# Side-chain swaps in a minibinder for deoxyribose-phosphate aldolase

The starting design is a 65-residue minibinder that rests two helices against deoxyribose-phosphate aldolase, with the first helix making most of the contact. All structures and binding outcomes here are computed predictions, not measurements.

Target: MNIAKMIDHTLLKPNATKSEIEKLCNEAKEYGFASVCINPCFVDLAYSMLKDTDVKVCTVIGFPLGANTIESKVFEAVDAVKRGATEVDMVLNVSMLKSGDYDYVKKEIEEVVKAVKSYGDIVVKVILETCYLTDEEKVKACQLTREAGADFVKTSTGFGPGGATVEDVKLMRQTVGENFGVKASGCVRTAEDAKAMIEAGANRIGASAGVKIAEEWNKLKMS

Starting design: SNETPFERIRRRFAAASYERRIAHVQRSLRQRQAAGDANSPESLAFQRRLRRQIRRLRRKLREVQ

Co-folded model of the target and the binder:
Amino acid sequence: MNIAKMIDHTLLKPNATKSEIEKLCNEAKEYGFASVCINPCFVDLAYSMLKDTDVKVCTVIGFPLGANTIESKVFEAVDAVKRGATEVDMVLNVSMLKSGDYDYVKKEIEEVVKAVKSYGDIVVKVILETCYLTDEEKVKACQLTREAGADFVKTSTGFGPGGATVEDVKLMRQTVGENFGVKASGCVRTAEDAKAMIEAGANRIGASAGVKIAEEWNKLKMS
Amino acid sequence: SNETPFERIRRRFAAASYERRIAHVQRSLRQRQAAGDANSPESLAFQRRLRRQIRRLRRKLREVQ
């Protein structure tokens, strides 16, 4: 198995520099990662470096709070796709989910999906921010995401009090079935962490430590 | 085969993902073809891009089956 093709190589800190993004893109090309995942203001730069490679440009929408209006999230997502992103990780509206306004949550995801997919082959992932949710809310958010026509459920922004757990990934996989994406992100730092998430049912890993994970993975297969 | 359970899940996800993505792009292409400006140079260029995407996705699907 090629772990690199499951890694979204990530740099989302608010003080990231252009040179750090360039380094991230060069690492992604060298290791053959699935994507780079960067803030929207860097989509143009990442695209310019990666457009002739198999590495995709992934960005985040309504990130990290998920509290932006539907119209703002749709505009941001479309803007990113026009600049060259082919994967968008939107944060669901956690406040509306916890308020029980499931129609709002579903409509928001539907509107983003419809808008970006009209531009072609665009992958939409929905960040649940599982650290704020009960198991019942995790199940509901997964169901709404699948019904809305997205491609993945994703555990965490990396900015909340918790990240991916084996238990949450198992629950998300069980809820969405075998034919839907599950991305584990937040606190995935080692090849052992990544292995645990994959065995729990993740088929994409969001990590800033992608190089370390890939190198350790090779060592595990040799031992 | 000696495929592990998680390798099986990954392979099946990849195939299902490519199938859904092909369907979405095909729908987008049909919508563009039915639009009032379907024959504009801009629309025709976009339709060509969508057809190229479908071909790439079909190739990727074959590679995982």

On the binder's first helix, Phe6 lies against target Met1 and Ile198, Phe13 covers a patch around target Phe152 and Phe180, and Arg21 forms a salt bridge with target Asp121. The second helix leans on target Tyr119 and Asp121. This design is the initial running best.

1. If the running best acquires Phe6Val + Arg10Leu + Arg49Lys, which way does binding move? Sharply upward, in the prediction. Arg10 only grazes target Met1 and Met6, whereas Leu10 nestles against both and Asn203, plausibly a better match for greasy methionines. Lys49 adds a hydrogen bond to the backbone of target Tyr119, while the smaller Val6 gives up most of Phe6's packing. The swaps share the credit, and all carry forward.

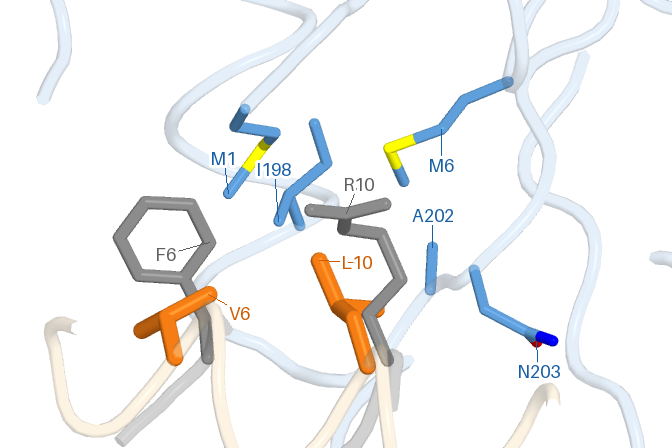
Arg10Leu and Phe6Val beside target Met1, Met6 and Ile198, with old side chains gray, new ones orange and target residues blue. In every panel, a dashed line is a polar contact in that particular model; only those that persist from model to model count as bonds in the text.

2. Would ordering Arg21Lys + Arg32Met give me a better binder than I have now? No, it is predicted to be far worse. In the running best, Arg21 pairs with target Asp121 and Arg32 brushes target Ser118. The variant cannot be placed reliably on the target, so there are no new contacts to interpret.

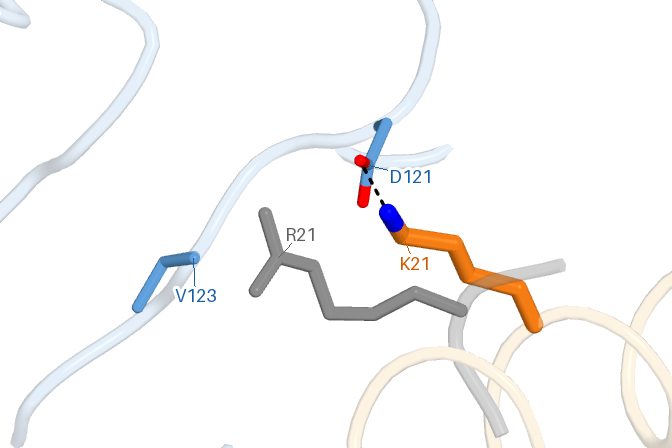
Arg21Lys beside target Asp121 and Val123.

3. For binding to the target, is Ile9Arg an upgrade or a downgrade? A large predicted upgrade. Ile9 has no lasting contact, but Arg9 reaches target Glu178 and Gly201 and hydrogen-bonds to the backbone of Ile198 and Gly201. Binder Phe13 also regains contact with target Phe152 and Phe180, lost in design 1. Arginine's length and hydrogen-bond donors apparently outweigh the nearby positive charge of target Arg173. The swap is kept.

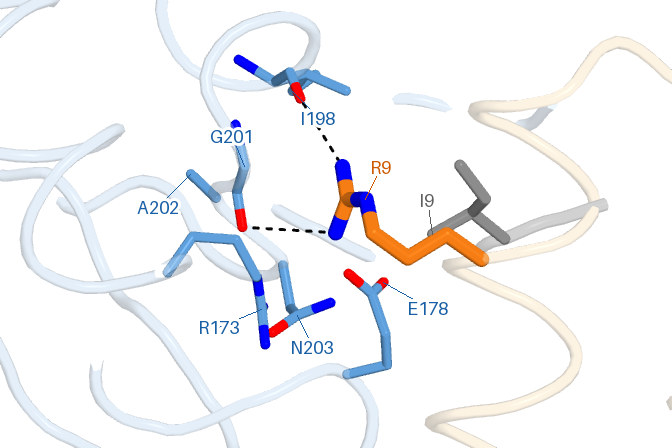
Ile9Arg among target Arg173, Glu178, Ile198 and Gly201.

4. Should I prioritize Glu7Tyr + Arg21Tyr when choosing which binders to make? No, predicted binding falls steeply. Glu7 hardly meets target Met1, while Arg21 holds a salt bridge to target Asp121 that neutral tyrosine cannot form. That loss is a reasonable suspect, though the variant's placement is too uncertain to confirm it.

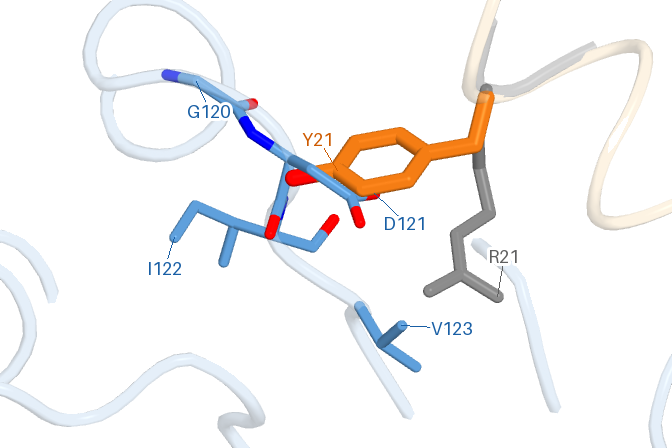
Arg21Tyr near target Asp121 and Val123, with the variant laid onto the earlier design's pose.

5. Relative to the running best, is Phe13Tyr + Arg20Tyr + Gln53Ile tighter or looser? Looser, as modelled. Tyr13 keeps most of Phe13's packing, and Tyr20 hydrogen-bonds to the target backbone at Gly149 instead of Asn179. Ile53 has no polar group to replace Gln53's hydrogen bond to the backbone of target Asp121. Weaker anchoring on these loops may explain the drop.

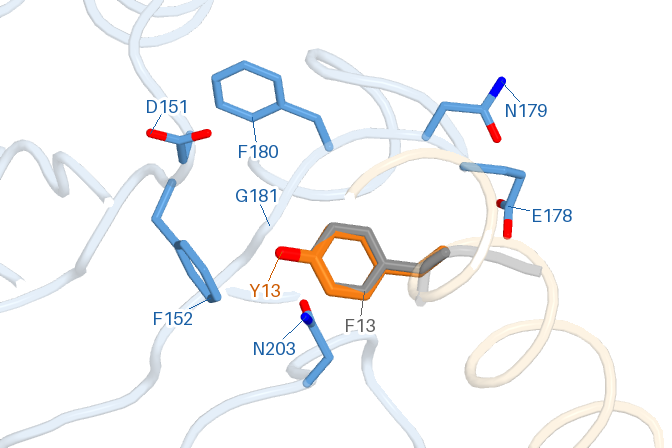
Phe13Tyr beside target Phe152, Phe180 and Asn203.

6. Would one expect Arg12Ser + His24Trp to bind less well than the running best? No, comparable binding is expected. Ser12 gains a hydrogen bond to target Asn179. Trp24 lies against target Val113 and Lys117 but gives up His24's hydrogen bonds to the backbone of Lys117 and Gly120. Gains and losses may cancel, and the running best stands.

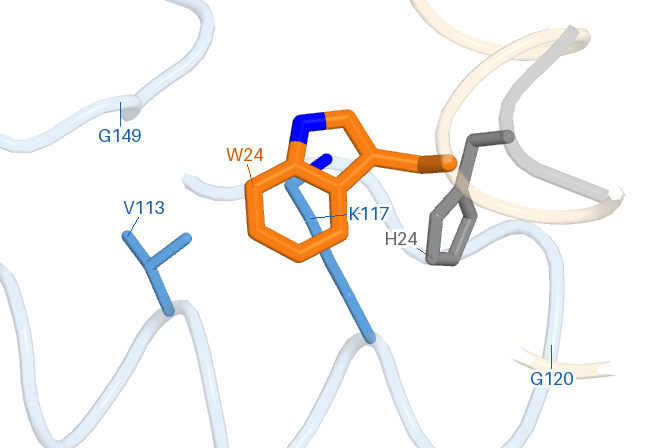
His24Trp beside target Val113, Lys117 and Gly120.

7. Suppose the running best picks up Arg9Tyr + Arg56Glu: where does binding go? Far downward, the prediction says. Tyr9 hydrogen-bonds to target Arg173 but lacks Arg9's bonds to the target backbone, and Glu56 loses Arg56's salt bridge with target Asp54. Either loss could contribute, and this design does not separate them.

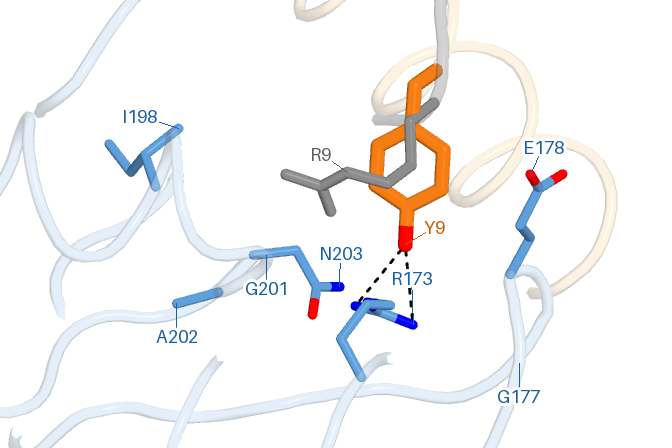
Arg9Tyr among target Arg173, Glu178, Ile198 and Gly201.

8. Would ordering Arg21Lys alone get me a better binder? No, a much worse one is predicted. Lys21 retains both the packing and the salt bridge with target Asp121, although binder Gln53 stops packing there. The contacts do not explain so large a drop. Perhaps arginine's broad, flat tip fits the aspartate in a way that lysine's amine cannot.

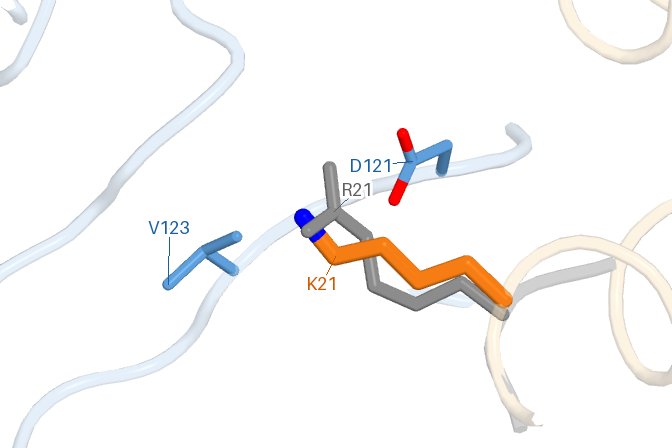
Arg21Lys next to target Asp121 and Val123.

9. Is Glu7Ile + Leu10Tyr + Lys49Arg an upgrade or a downgrade? A predicted downgrade. Ile7 gains packing against target Met1, but Tyr10 keeps only Met6 among Leu10's target partners. Arg49 drops the hydrogen bond to target Tyr119, and binder Arg9 loses hold of target Gly201. The bulkier ring at position 10 may disturb its neighbor, though no swap is isolated here.

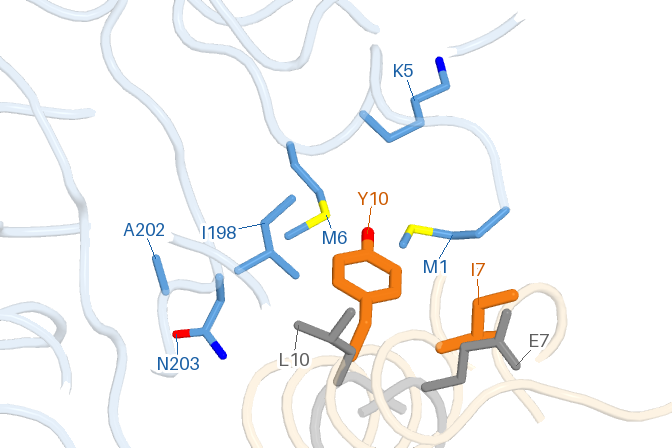
Leu10Tyr and Glu7Ile near target Met1, Met6 and Asn203.

10. Does Leu44Ile + Arg56Gln deserve priority? Not particularly, since predicted binding is about the same. Binder position 44 stays off the target with either side chain. Gln56 loses the salt bridge to target Asp54 but also removes a positive charge near target Lys56, possibly an even trade. This tolerance points to Arg9Tyr as the likelier problem in design 7.

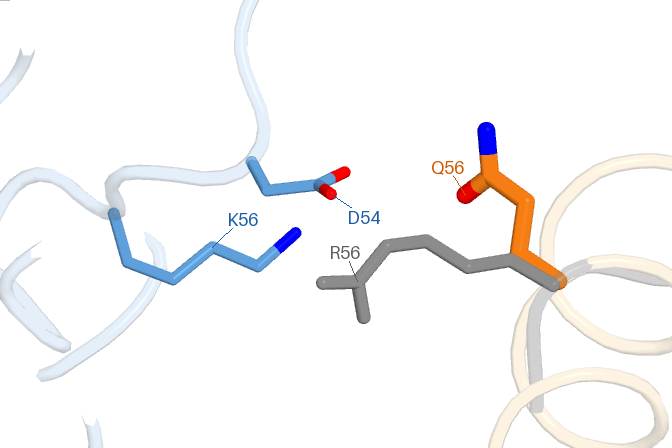
Arg56Gln beside target Asp54 and Lys56.

11. Does Arg59Val bind more tightly or more loosely than the running best? Neither, as computed affinity roughly matches. Arg59 only skims target Asp54 and Val59 has no stable partner, so there seems little to lose. The running best is unchanged.

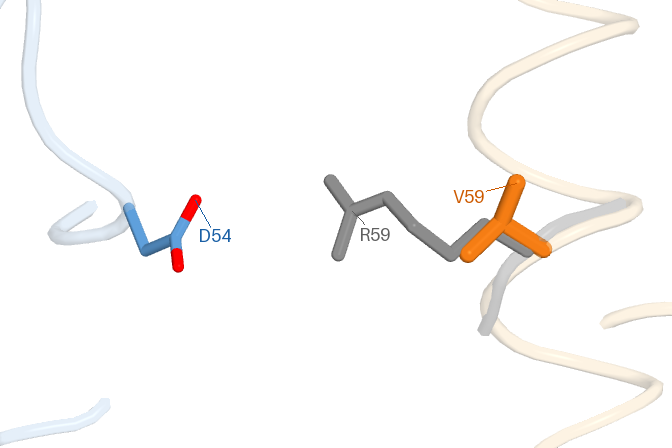
Arg59Val near target Asp54.

12. Would one anticipate weaker binding from Phe13Trp + Ser28Leu? No, better binding is predicted. Trp13 meets the same target residues as Phe13 (Phe152, Asn179, Phe180, Gly181 and Asn203) with a larger ring. Leu28 settles against target Ser118 and Gly120, where Ser28 has no lasting contact. Either could help by burying more surface, and both join the running best.

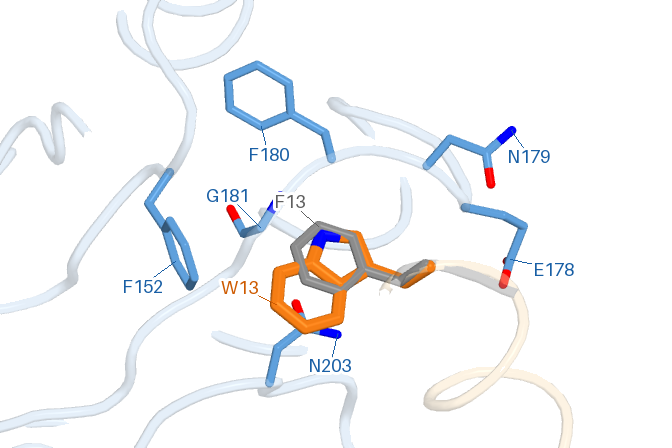
Phe13Trp among target Phe152, Asn179, Phe180, Gly181 and Asn203.

13. If the running best takes on Gln53Asn + Arg56Gly, which way does binding move? Probably nowhere, as the prediction stays flat. The shorter Asn53 still touches target Asp121 but loses the hydrogen bond to its backbone, while Gly56 removes a like charge near target Lys56. That bond seems dispensable in this combination. Neither swap is kept.

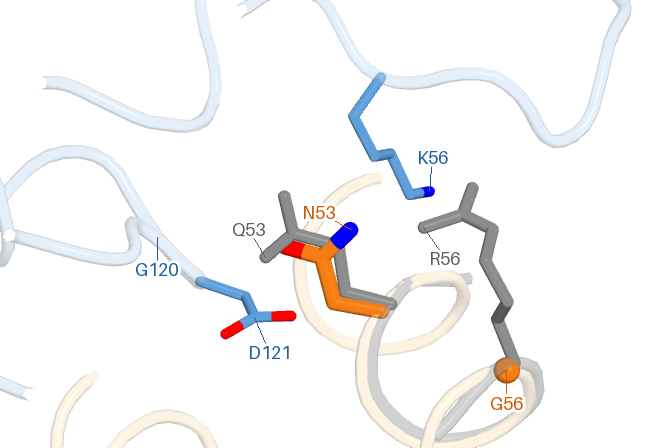
Gln53Asn and Arg56Gly near target Lys56, Gly120 and Asp121.

14. Would I get a better binder by ordering Ala16Leu + Lys49Arg? No, an equivalent one is predicted. Leu16 touches target Asn179 just as Ala16 does, and Arg49 again loses the bond to the backbone of target Tyr119. Unless the effects offset each other, neither position is very demanding.

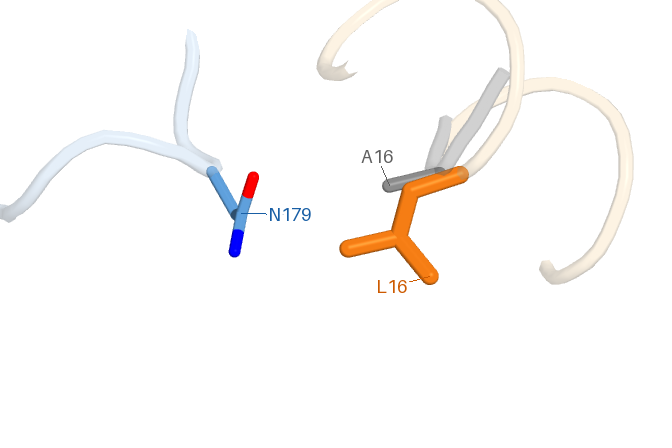
Ala16Leu beside target Asn179.

15. Does Arg9Asn + Trp13Lys count as an upgrade or a downgrade? A severe downgrade, by prediction. Neither new side chain keeps a steady hold on the target, so Arg9's backbone bonds and Trp13's packing vanish together. Asparagine is probably too short, and charged lysine a poor substitute for an aromatic face. Binder Val6, Ala16 and Lys49 lose contacts too.

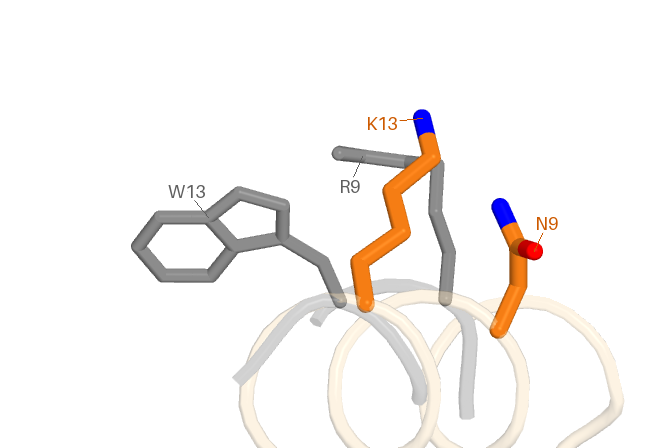
Trp13Lys and Arg9Asn, with the old binder laid onto the new pose and no target residue near enough to draw.

16. Should Leu10Lys + Ala16Tyr + Gln53Lys go to the front of the queue? No, modelled binding falls a long way. Lys53 forms a salt bridge with target Asp121 in place of a backbone bond, and Tyr16 stays on target Asn179. However, Lys10 loses target Met1 and Asn203, while binder Arg9 and Arg20 lose their bonds to target Gly201 and Asn179, respectively. A charge beside the methionines is a plausible cause, and the disturbance at Arg9 echoes design 9.

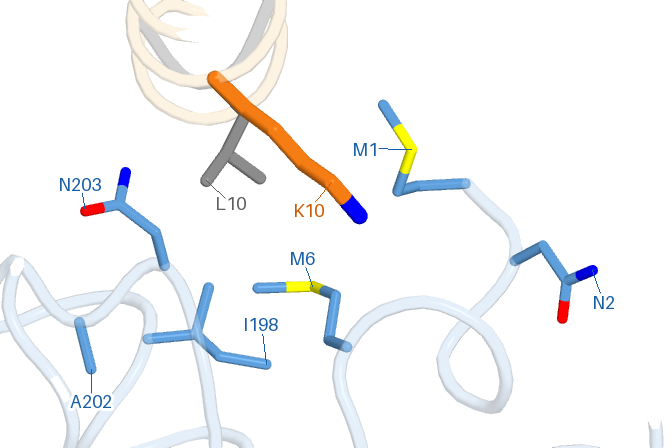
Leu10Lys near target Met1, Met6 and Asn203.

17. Compared with the running best, is Gln31Glu + Lys60Glu tighter or looser? Neither, with predicted affinity about level. Binder position 31 stays clear of the target. Reversing the charge at position 60 moves its salt bridge from target Asp54 to target Lys56, so this edge apparently offers a partner for either sign.

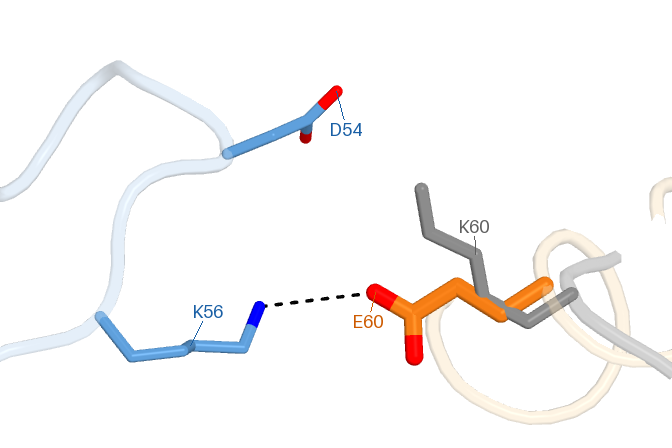
Lys60Glu beside target Asp54 and Lys56.

The overall best is design 12, predicted to bind far better than the start, with a confidently modelled interface. It carries Phe6Val + Ile9Arg + Arg10Leu + Phe13Trp + Ser28Leu + Arg49Lys.

Final design: SNETPVERRLRRWAAASYERRIAHVQRLLRQRQAAGDANSPESLAFQRKLRRQIRRLRRKLREVQ

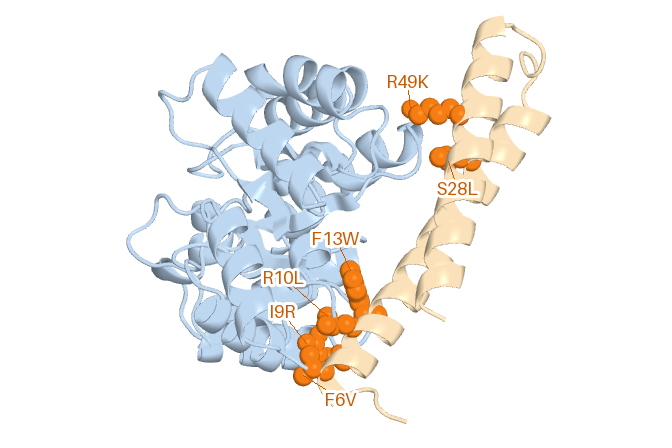
The whole final complex, with the target pale blue, the binder pale orange and side chains that differ from the start as orange spheres.

The predictions favor an interface carried by the binder's first helix. The clearest evidence, from single swaps, supports arginine at position 9, reaching the target backbone at Ile198 and Gly201, and arginine at 21, paired with target Asp121. Combined swaps support leucine at 10 against the target's methionines, a large aromatic at 13 over target Phe152 and Phe180, and leucine at 28 beside target Ser118. Binder positions 56, 59 and 60 appear forgiving.

The predictions argue against replacing either key arginine, even with lysine at 21. With less certainty, because other swaps come along, they also disfavor tyrosine or lysine at 10 and lysine at 13, where this target seems to want hydrophobic packing.